The binder covers a sheet of strands on its target, a DUF4446 domain-containing protein from the Parcubacteria group. This surface is largely hydrophobic, with arginines and polar loops around its rim. The binding effects described here, like the structures behind them, are computed rather than measured.

Target sequence: MISFFNQNKKSPAAVSKESVKRIEQLEKKVLELSTRLEKLQLGMKKALVKVGVVRFNPFHETGGDQSFAIALLDEYNTGFVLMSHYMKDHNRVYAKPVVKGVSEYMLSEEEKEAMRKAMNPVRNSQE

Starting binder, a 65-residue minibinder: QIYEVEAKSMLESFIAAIDAMILFGVPKDRAISIIEEVLEELEEENENVNPAEMLDIIEEKYENQ

The binder's opening strand pairs through backbone hydrogen bonds with the target's Val93 and Ala95. Its first helix lies across the target's Phe68, Leu72, Phe80 and Leu82, and its second runs past Ile70 and Phe68 toward Arg55. Each variant is made from the running best, initially this design, and compared with it.

## Variant 1: positions 10 and 13

M10L and S13N together make the modelled interaction stronger. In the first helix, binder Ser13 hydrogen-bonds to the target's Asn91, whereas the longer Asn13 bonds to Ser84 and the backbone of His85 and rests against Val93. Binder Leu10 keeps methionine's contact with target Tyr86 but gives up Gln66. Asparagine's amide, both donor and acceptor, plausibly suits this polar rim, though neither change is tested alone. Both are carried forward.

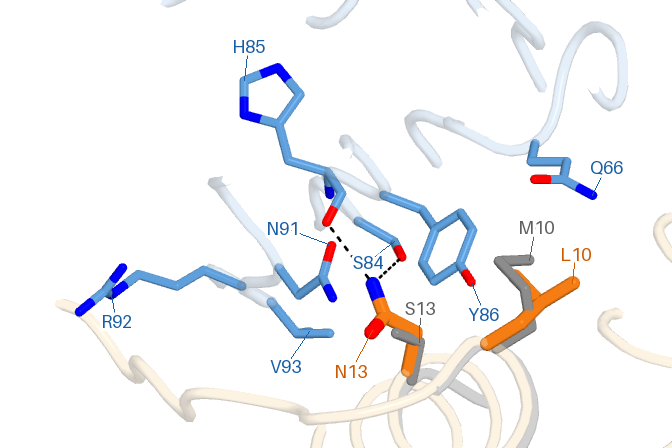
S13N and M10L near target Ser84, His85, Tyr86 and Asn91, with old side chains in gray, new ones in orange and target residues in blue. These views use one predicted model apiece and draw its polar contacts as dashes; some don't hold up in repeat predictions, and the text doesn't count them.

## Variant 2: position 42

With L42M, the design ranks higher. Binder Leu42, in the second helix, lies against the target's Arg55 and Gln66. Methionine keeps both and also reaches Phe68, so its longer, flexible chain probably fits this spot better. Met42 joins the running best.

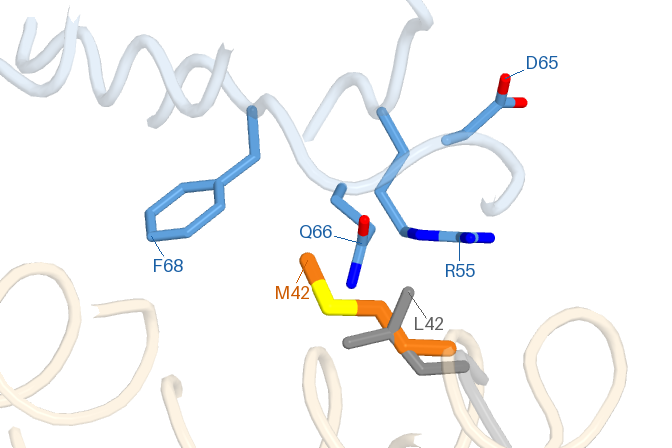
L42M with target Arg55, Asp65, Gln66 and Phe68.

## Variant 3: positions 17, 30 and 42

A17F, R30L and M42L score far below the running best. Binder Ala17 sits against the target's Phe68 and Leu82. Phenylalanine also touches Ile70, Met83, Ser84 and Val93, but the pose shifts, and binder Leu10 and Asn13 lose contacts. Binder Leu30 cannot make arginine's hydrogen bonds to the backbone of target Leu48 and Val49, and M42L undoes the previous gain. The ring may be prying the helix away, although any of these changes could contribute.

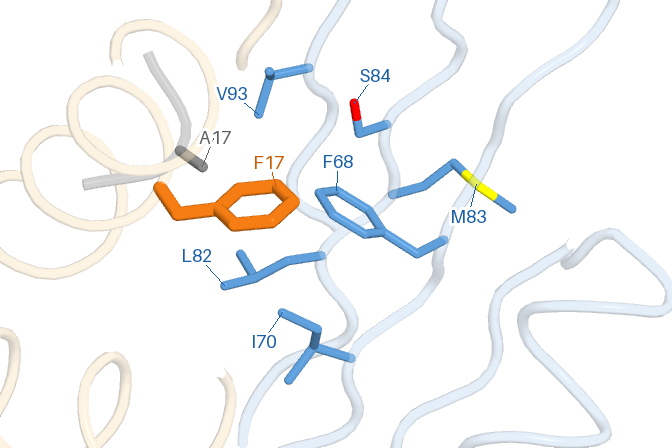
A17F among target Phe68, Ile70, Leu82, Met83, Ser84 and Val93.

## Variant 4: positions 17, 41 and 46

The combination of A17H, E41W and N46I ranks much lower. The binder can no longer be placed reliably, so there are no new contacts to read. Previously, its Ala17 met the target's Phe68 and Leu82, Glu41 lay against Arg55, and Asn46 hydrogen-bonded to the backbone of Gly63. Crowding at position 17 is one possible cause, but the other changes also remove polar groups from the rim.

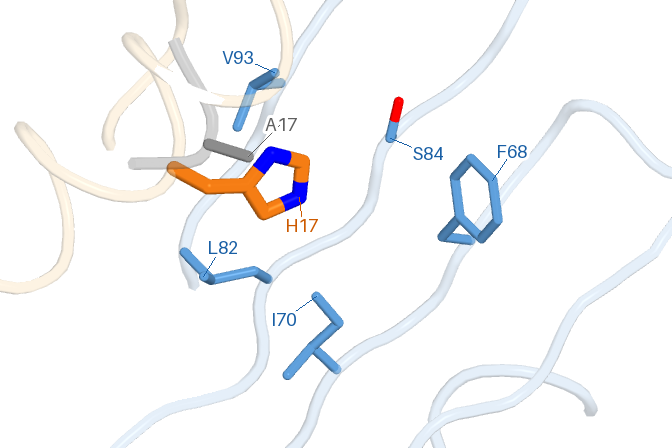
A17H with target Phe68, Ile70, Leu82, Ser84 and Val93.

## Variant 5: position 4

E4D leaves the modelled interaction essentially unchanged. On the binder's strand, aspartate keeps glutamate's salt bridge to target Arg92 and its contact with Tyr94, though neighboring binder Tyr3 no longer packs against target Ala95. Either acid appears long enough, and the running best retains Glu4.

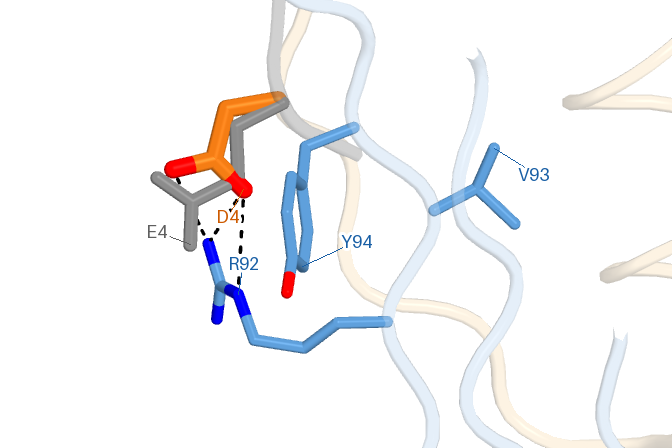
E4D beside target Arg92, Val93 and Tyr94.

## Variant 6: position 2

I2E ranks about level with the running best. Binder Ile2 leans on the target's Lys96 and Tyr105, while glutamate touches Pro97 and forms a backbone hydrogen bond with Ala95. This end of the strand seems not to require a hydrophobic side chain, but the change is not kept.

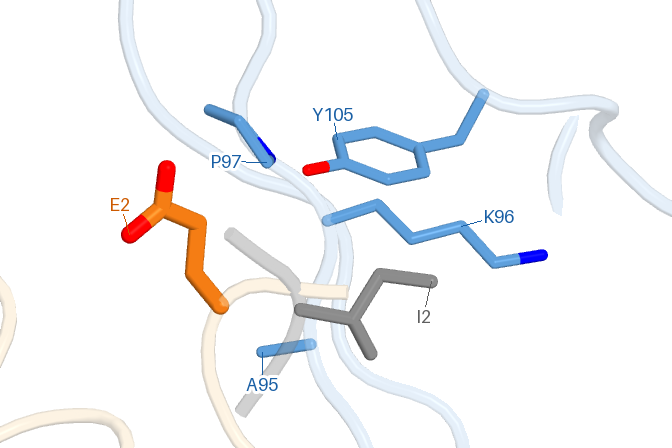
I2E near target Ala95, Lys96, Pro97 and Tyr105.

## Variant 7: positions 16 and 41

The modelled interaction gets weaker with A16D and E41K. The partners stay the same: binder position 16 touches target Val93, and position 41 touches Arg55. Now, however, an acid lies against a hydrophobic valine and a positive lysine against a positive arginine. Either mismatch could account for the loss.

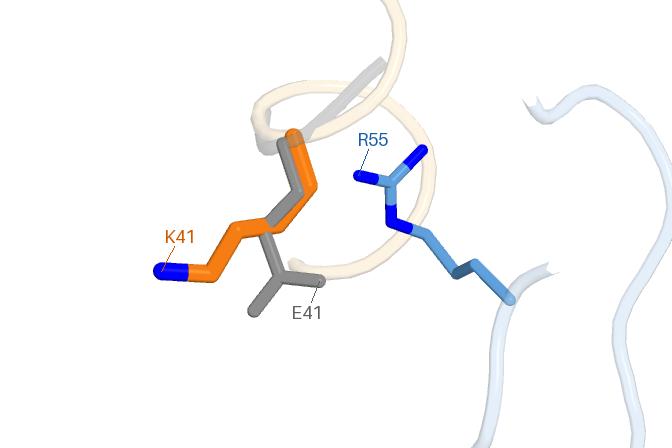
E41K beside target Arg55.

## Variant 8: positions 34 and 35

Changing the second helix with I34E and I35Y sends the design far down the ranking. Binder Ile34 nestles against the target's Ile70 and Leu72, but glutamate only grazes Val51 and Leu72. Binder Tyr35 keeps the contact with target Phe68 and adds Ile70. Elsewhere, binder Ala17 parts from target Phe68, and binder Arg30 from Val49. Putting a charge on a hydrophobic patch is a likely cost, and tyrosine's bulk may add to it.

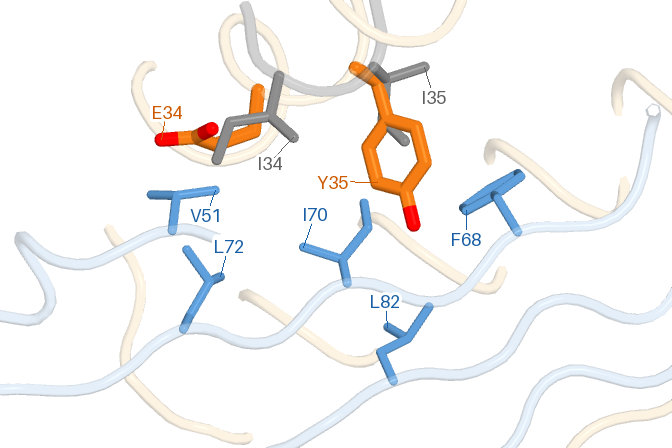
I34E and I35Y with target Val51, Phe68, Ile70, Leu72 and Leu82.

## Variant 9: position 24

F24Y makes no appreciable difference to the ranking. Binder Phe24, late in the first helix, rests on the target's Phe80 and Ala95, and tyrosine keeps only Phe80. An aromatic ring against Phe80 seems to serve with or without a hydroxyl. Phe24 stays.

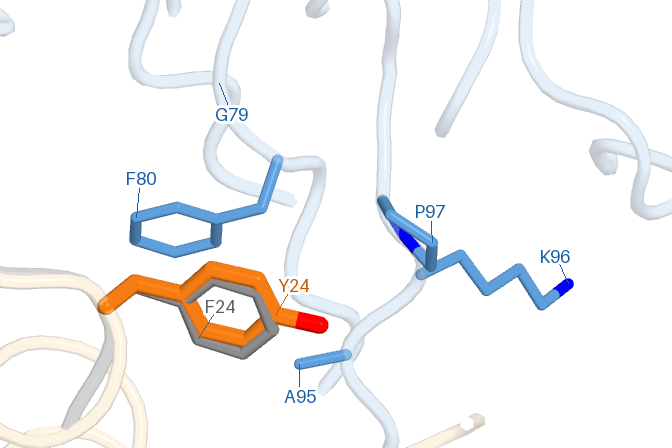
F24Y near target Phe80, Ala95 and Pro97.

## Variant 10: position 17

A17E alone makes the modelled interaction much weaker. Binder Glu17 still touches target Phe68, loses Leu82, reaches Val93 and hydrogen-bonds to the backbone of Ser84. Meanwhile, binder Met21 and Val26 lose target Phe80, and binder Glu6 loses its salt bridge to Arg92. The new bond probably cannot pay for forcing a larger, charged group into this hydrophobic spot. Together with the phenylalanine and histidine variants, this suggests there is room for little more than alanine.

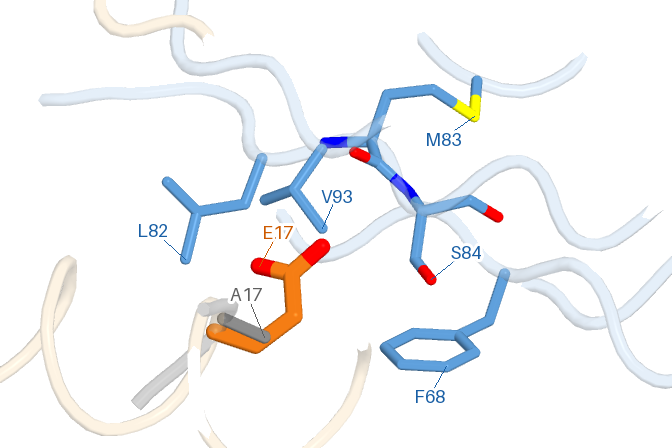
A17E among target Phe68, Leu82, Met83, Ser84 and Val93.

## Variant 11: positions 10 and 16

L10S with A16V scores far below the running best. Binder Leu10 had covered target Tyr86 and binder Ala16 had touched Val93, but this variant yields no trustworthy pose. Serine offers little surface to an aromatic ring, while branched valine is bulkier than alanine and less suited to a helix. Both explanations remain conjecture.

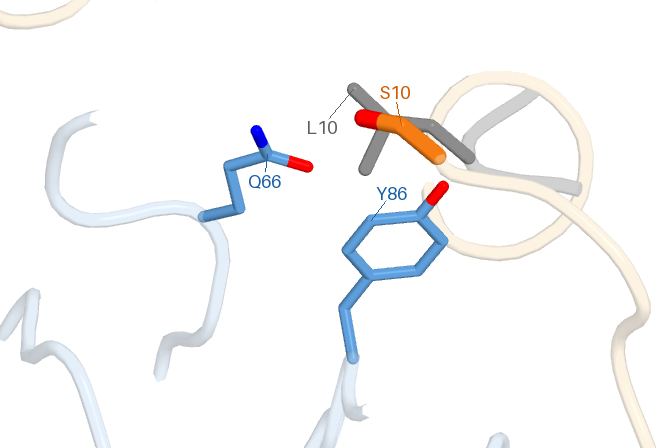
L10S with target Gln66 and Tyr86.

## Variant 12: positions 7, 30 and 45

A7P, R30Y and E45D lift the design above the running best. In the loop after the binder's strand, Pro7 trades alanine's backbone hydrogen bond with target Asn91 for packing against Asn91, Arg92 and Val93. Binder Tyr30 still hydrogen-bonds to the backbone of target Leu48 but lets go of Val49. Binder Asp45, like glutamate, pairs with target Arg55 while sitting near the like-charged Asp65.

Elsewhere, binder Asn46 gains a hydrogen bond to the backbone of target Gly64, and binder Met42 loses Phe68. Proline may help by stiffening the loop, but the credit cannot be divided. All three changes are carried forward.

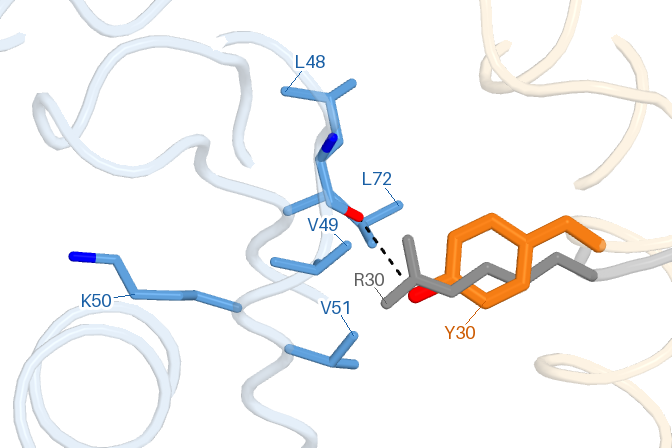
R30Y near target Leu48, Val49, Lys50, Val51 and Leu72.

## Variant 13: positions 14, 24 and 46

With F14I, F24A and N46D, the design ranks lower. Binder Ile14 still touches target Phe68, though without a ring. Binder Ala24 keeps target Phe80 but cannot reach Ala95 and Pro97 as phenylalanine now does. Binder Asp46 exchanges the bond to target Gly64 for one to Gln66 and a contact with Gly63. The loss of aromatic surface is a plausible cause, though it is not isolated here.

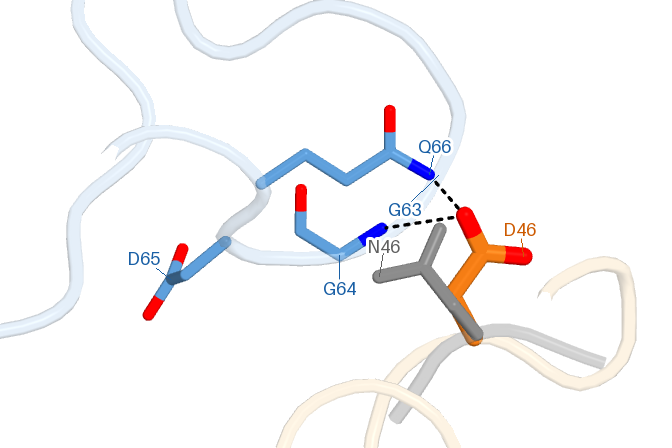
N46D beside target Gly63, Gly64, Asp65 and Gln66.

## Variant 14: position 50

N50D neither raises nor lowers the ranking noticeably. This binder loop position makes no lasting contact with the target as either residue, which probably explains why the added charge matters little. The running best keeps Asn50.

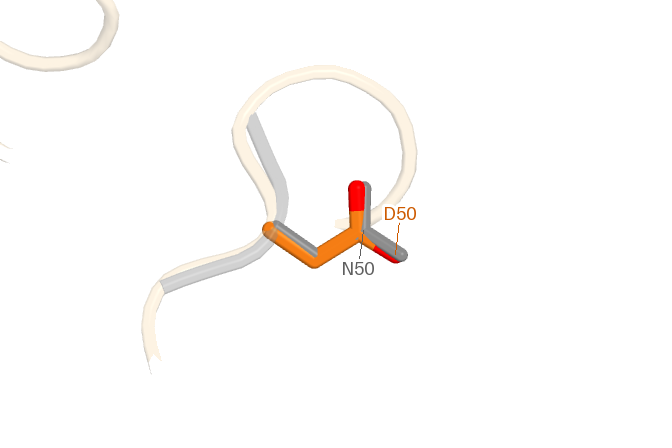
N50D, with no target residue close enough to be drawn.

## Variant 15: position 24

F24D weakens the modelled interaction. Binder Asp24 still touches target Phe80 but loses Ala95 and Pro97, and a short, charged side chain makes poor cover for these nonpolar residues. Since tyrosine is tolerated and the alanine variant also ranks lower, this position appears to favor a large aromatic ring.

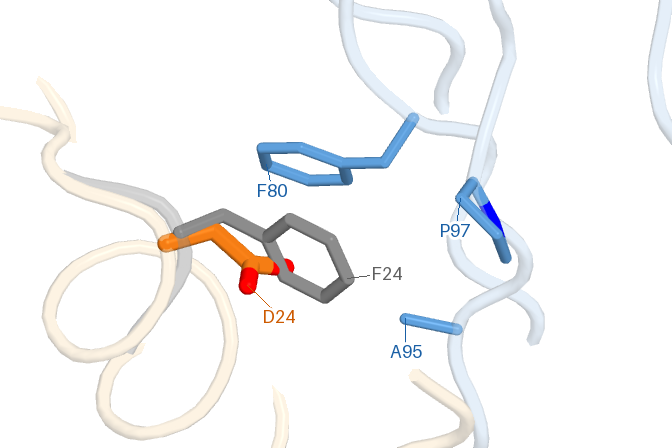
F24D with target Phe80, Ala95 and Pro97.

## Variant 16: positions 1, 9 and 14

Q1M, S9P and F14Y together rank far lower. Binder Gln1 lies against the target's Tyr94 and Lys96, whereas methionine finds no stable partner. Binder Pro9, like serine, only brushes target Tyr86 and Asn91, and binder Tyr14 remains on Phe68. Binder Phe24 also loses target Pro97, and binder Asn46 its bond to Gly64. These differences hardly explain so large a drop; a buried hydroxyl or a proline-strained backbone might contribute.

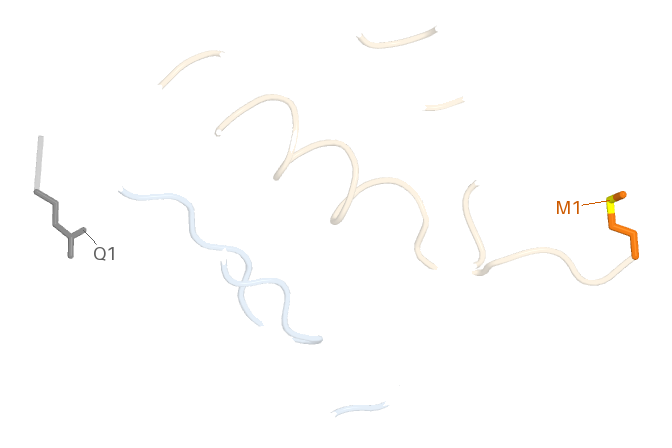
Q1M, with the old binder laid onto the new pose and no target residue close enough to be drawn.

## Variant 17: positions 6 and 9

The modelled interaction holds steady with E6Y and S9N. Binder Tyr6 replaces glutamate's salt bridge to target Arg92 with packing against that arginine, which may compensate. Binder Asn9 remains at the fringe of target Tyr86 and Asn91. Neither change is kept.

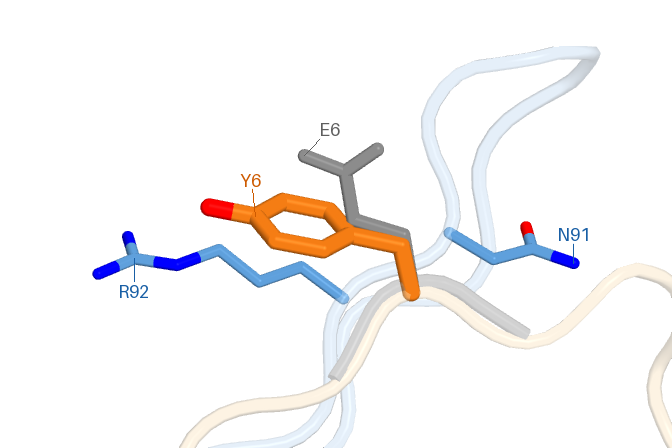
E6Y beside target Asn91 and Arg92.

## Variant 18: positions 3, 5 and 26

Y3F, V5L and V26L score below the running best. The binder's strand keeps its backbone bonds to target Ala95 and Val93, and binder Phe3 adds packing against Val93. Binder Leu26, however, contacts target Leu48 and Leu72 in place of Phe80. Binder Met21 also loses target Phe80, Ala17 loses Leu82, and Glu6 its salt bridge to Arg92. These modest changes seem to disturb the fit of the first helix, though which is responsible is unclear.

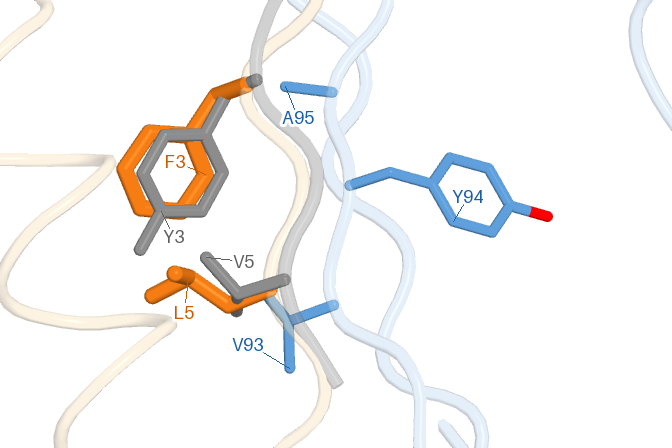
Y3F and V5L alongside target Val93, Tyr94 and Ala95.

## The resulting design

The overall best is variant 12, which carries A7P, M10L, S13N, R30Y, L42M and E45D. It ranks far above the starting design, and its interface is predicted with confidence.

Final binder: QIYEVEPKSLLENFIAAIDAMILFGVPKDYAISIIEEVLEEMEEDNENVNPAEMLDIIEEKYENQ

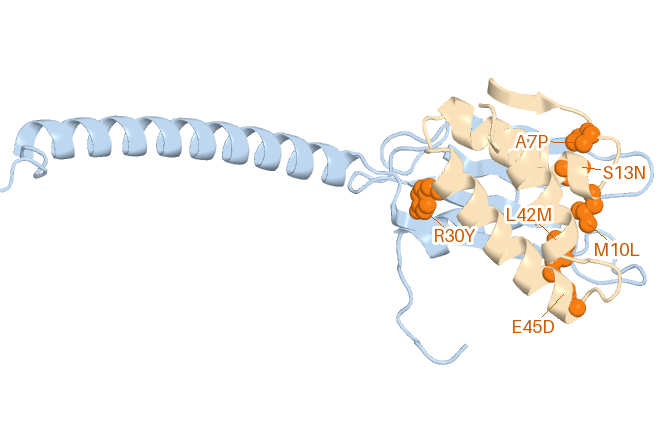
The whole final complex, with the target in pale blue, the binder in pale orange and side chains that differ from the start as orange spheres.

## What this target wants

The predictions favor a close hydrophobic fit on the target's sheet. Binder Phe14, Ile35 and Val38 gather on target Phe68, Ile34 covers Ile70 and Leu72, and Met21, Val26 and an aromatic residue at position 24 cover Phe80. Small side chains appear to suit binder positions 16 and 17, with the clearest evidence for Ala17.

At the rim, the favored design pairs its strand with target Val93 and Ala95, followed by Pro7. It sets Leu10 against target Tyr86, Asn13 by Ser84 and His85, and Tyr30 by the backbone of Leu48. Acids at binder positions 4, 41 and 45 meet the target's arginines, and methionine is preferred to leucine at 42. Binder positions 2, 6 and 50 accept the substitutions tried, without gain.

The predictions argue against bulk at binder position 17, acids facing nonpolar target residues at 16, 17, 24 or 34, and a positive charge beside target Arg55. Several of these lessons rest on combined changes and are therefore tentative. Extra contacts at one position are no guarantee of stronger predicted binding, especially when the rest of the binder loses its fit.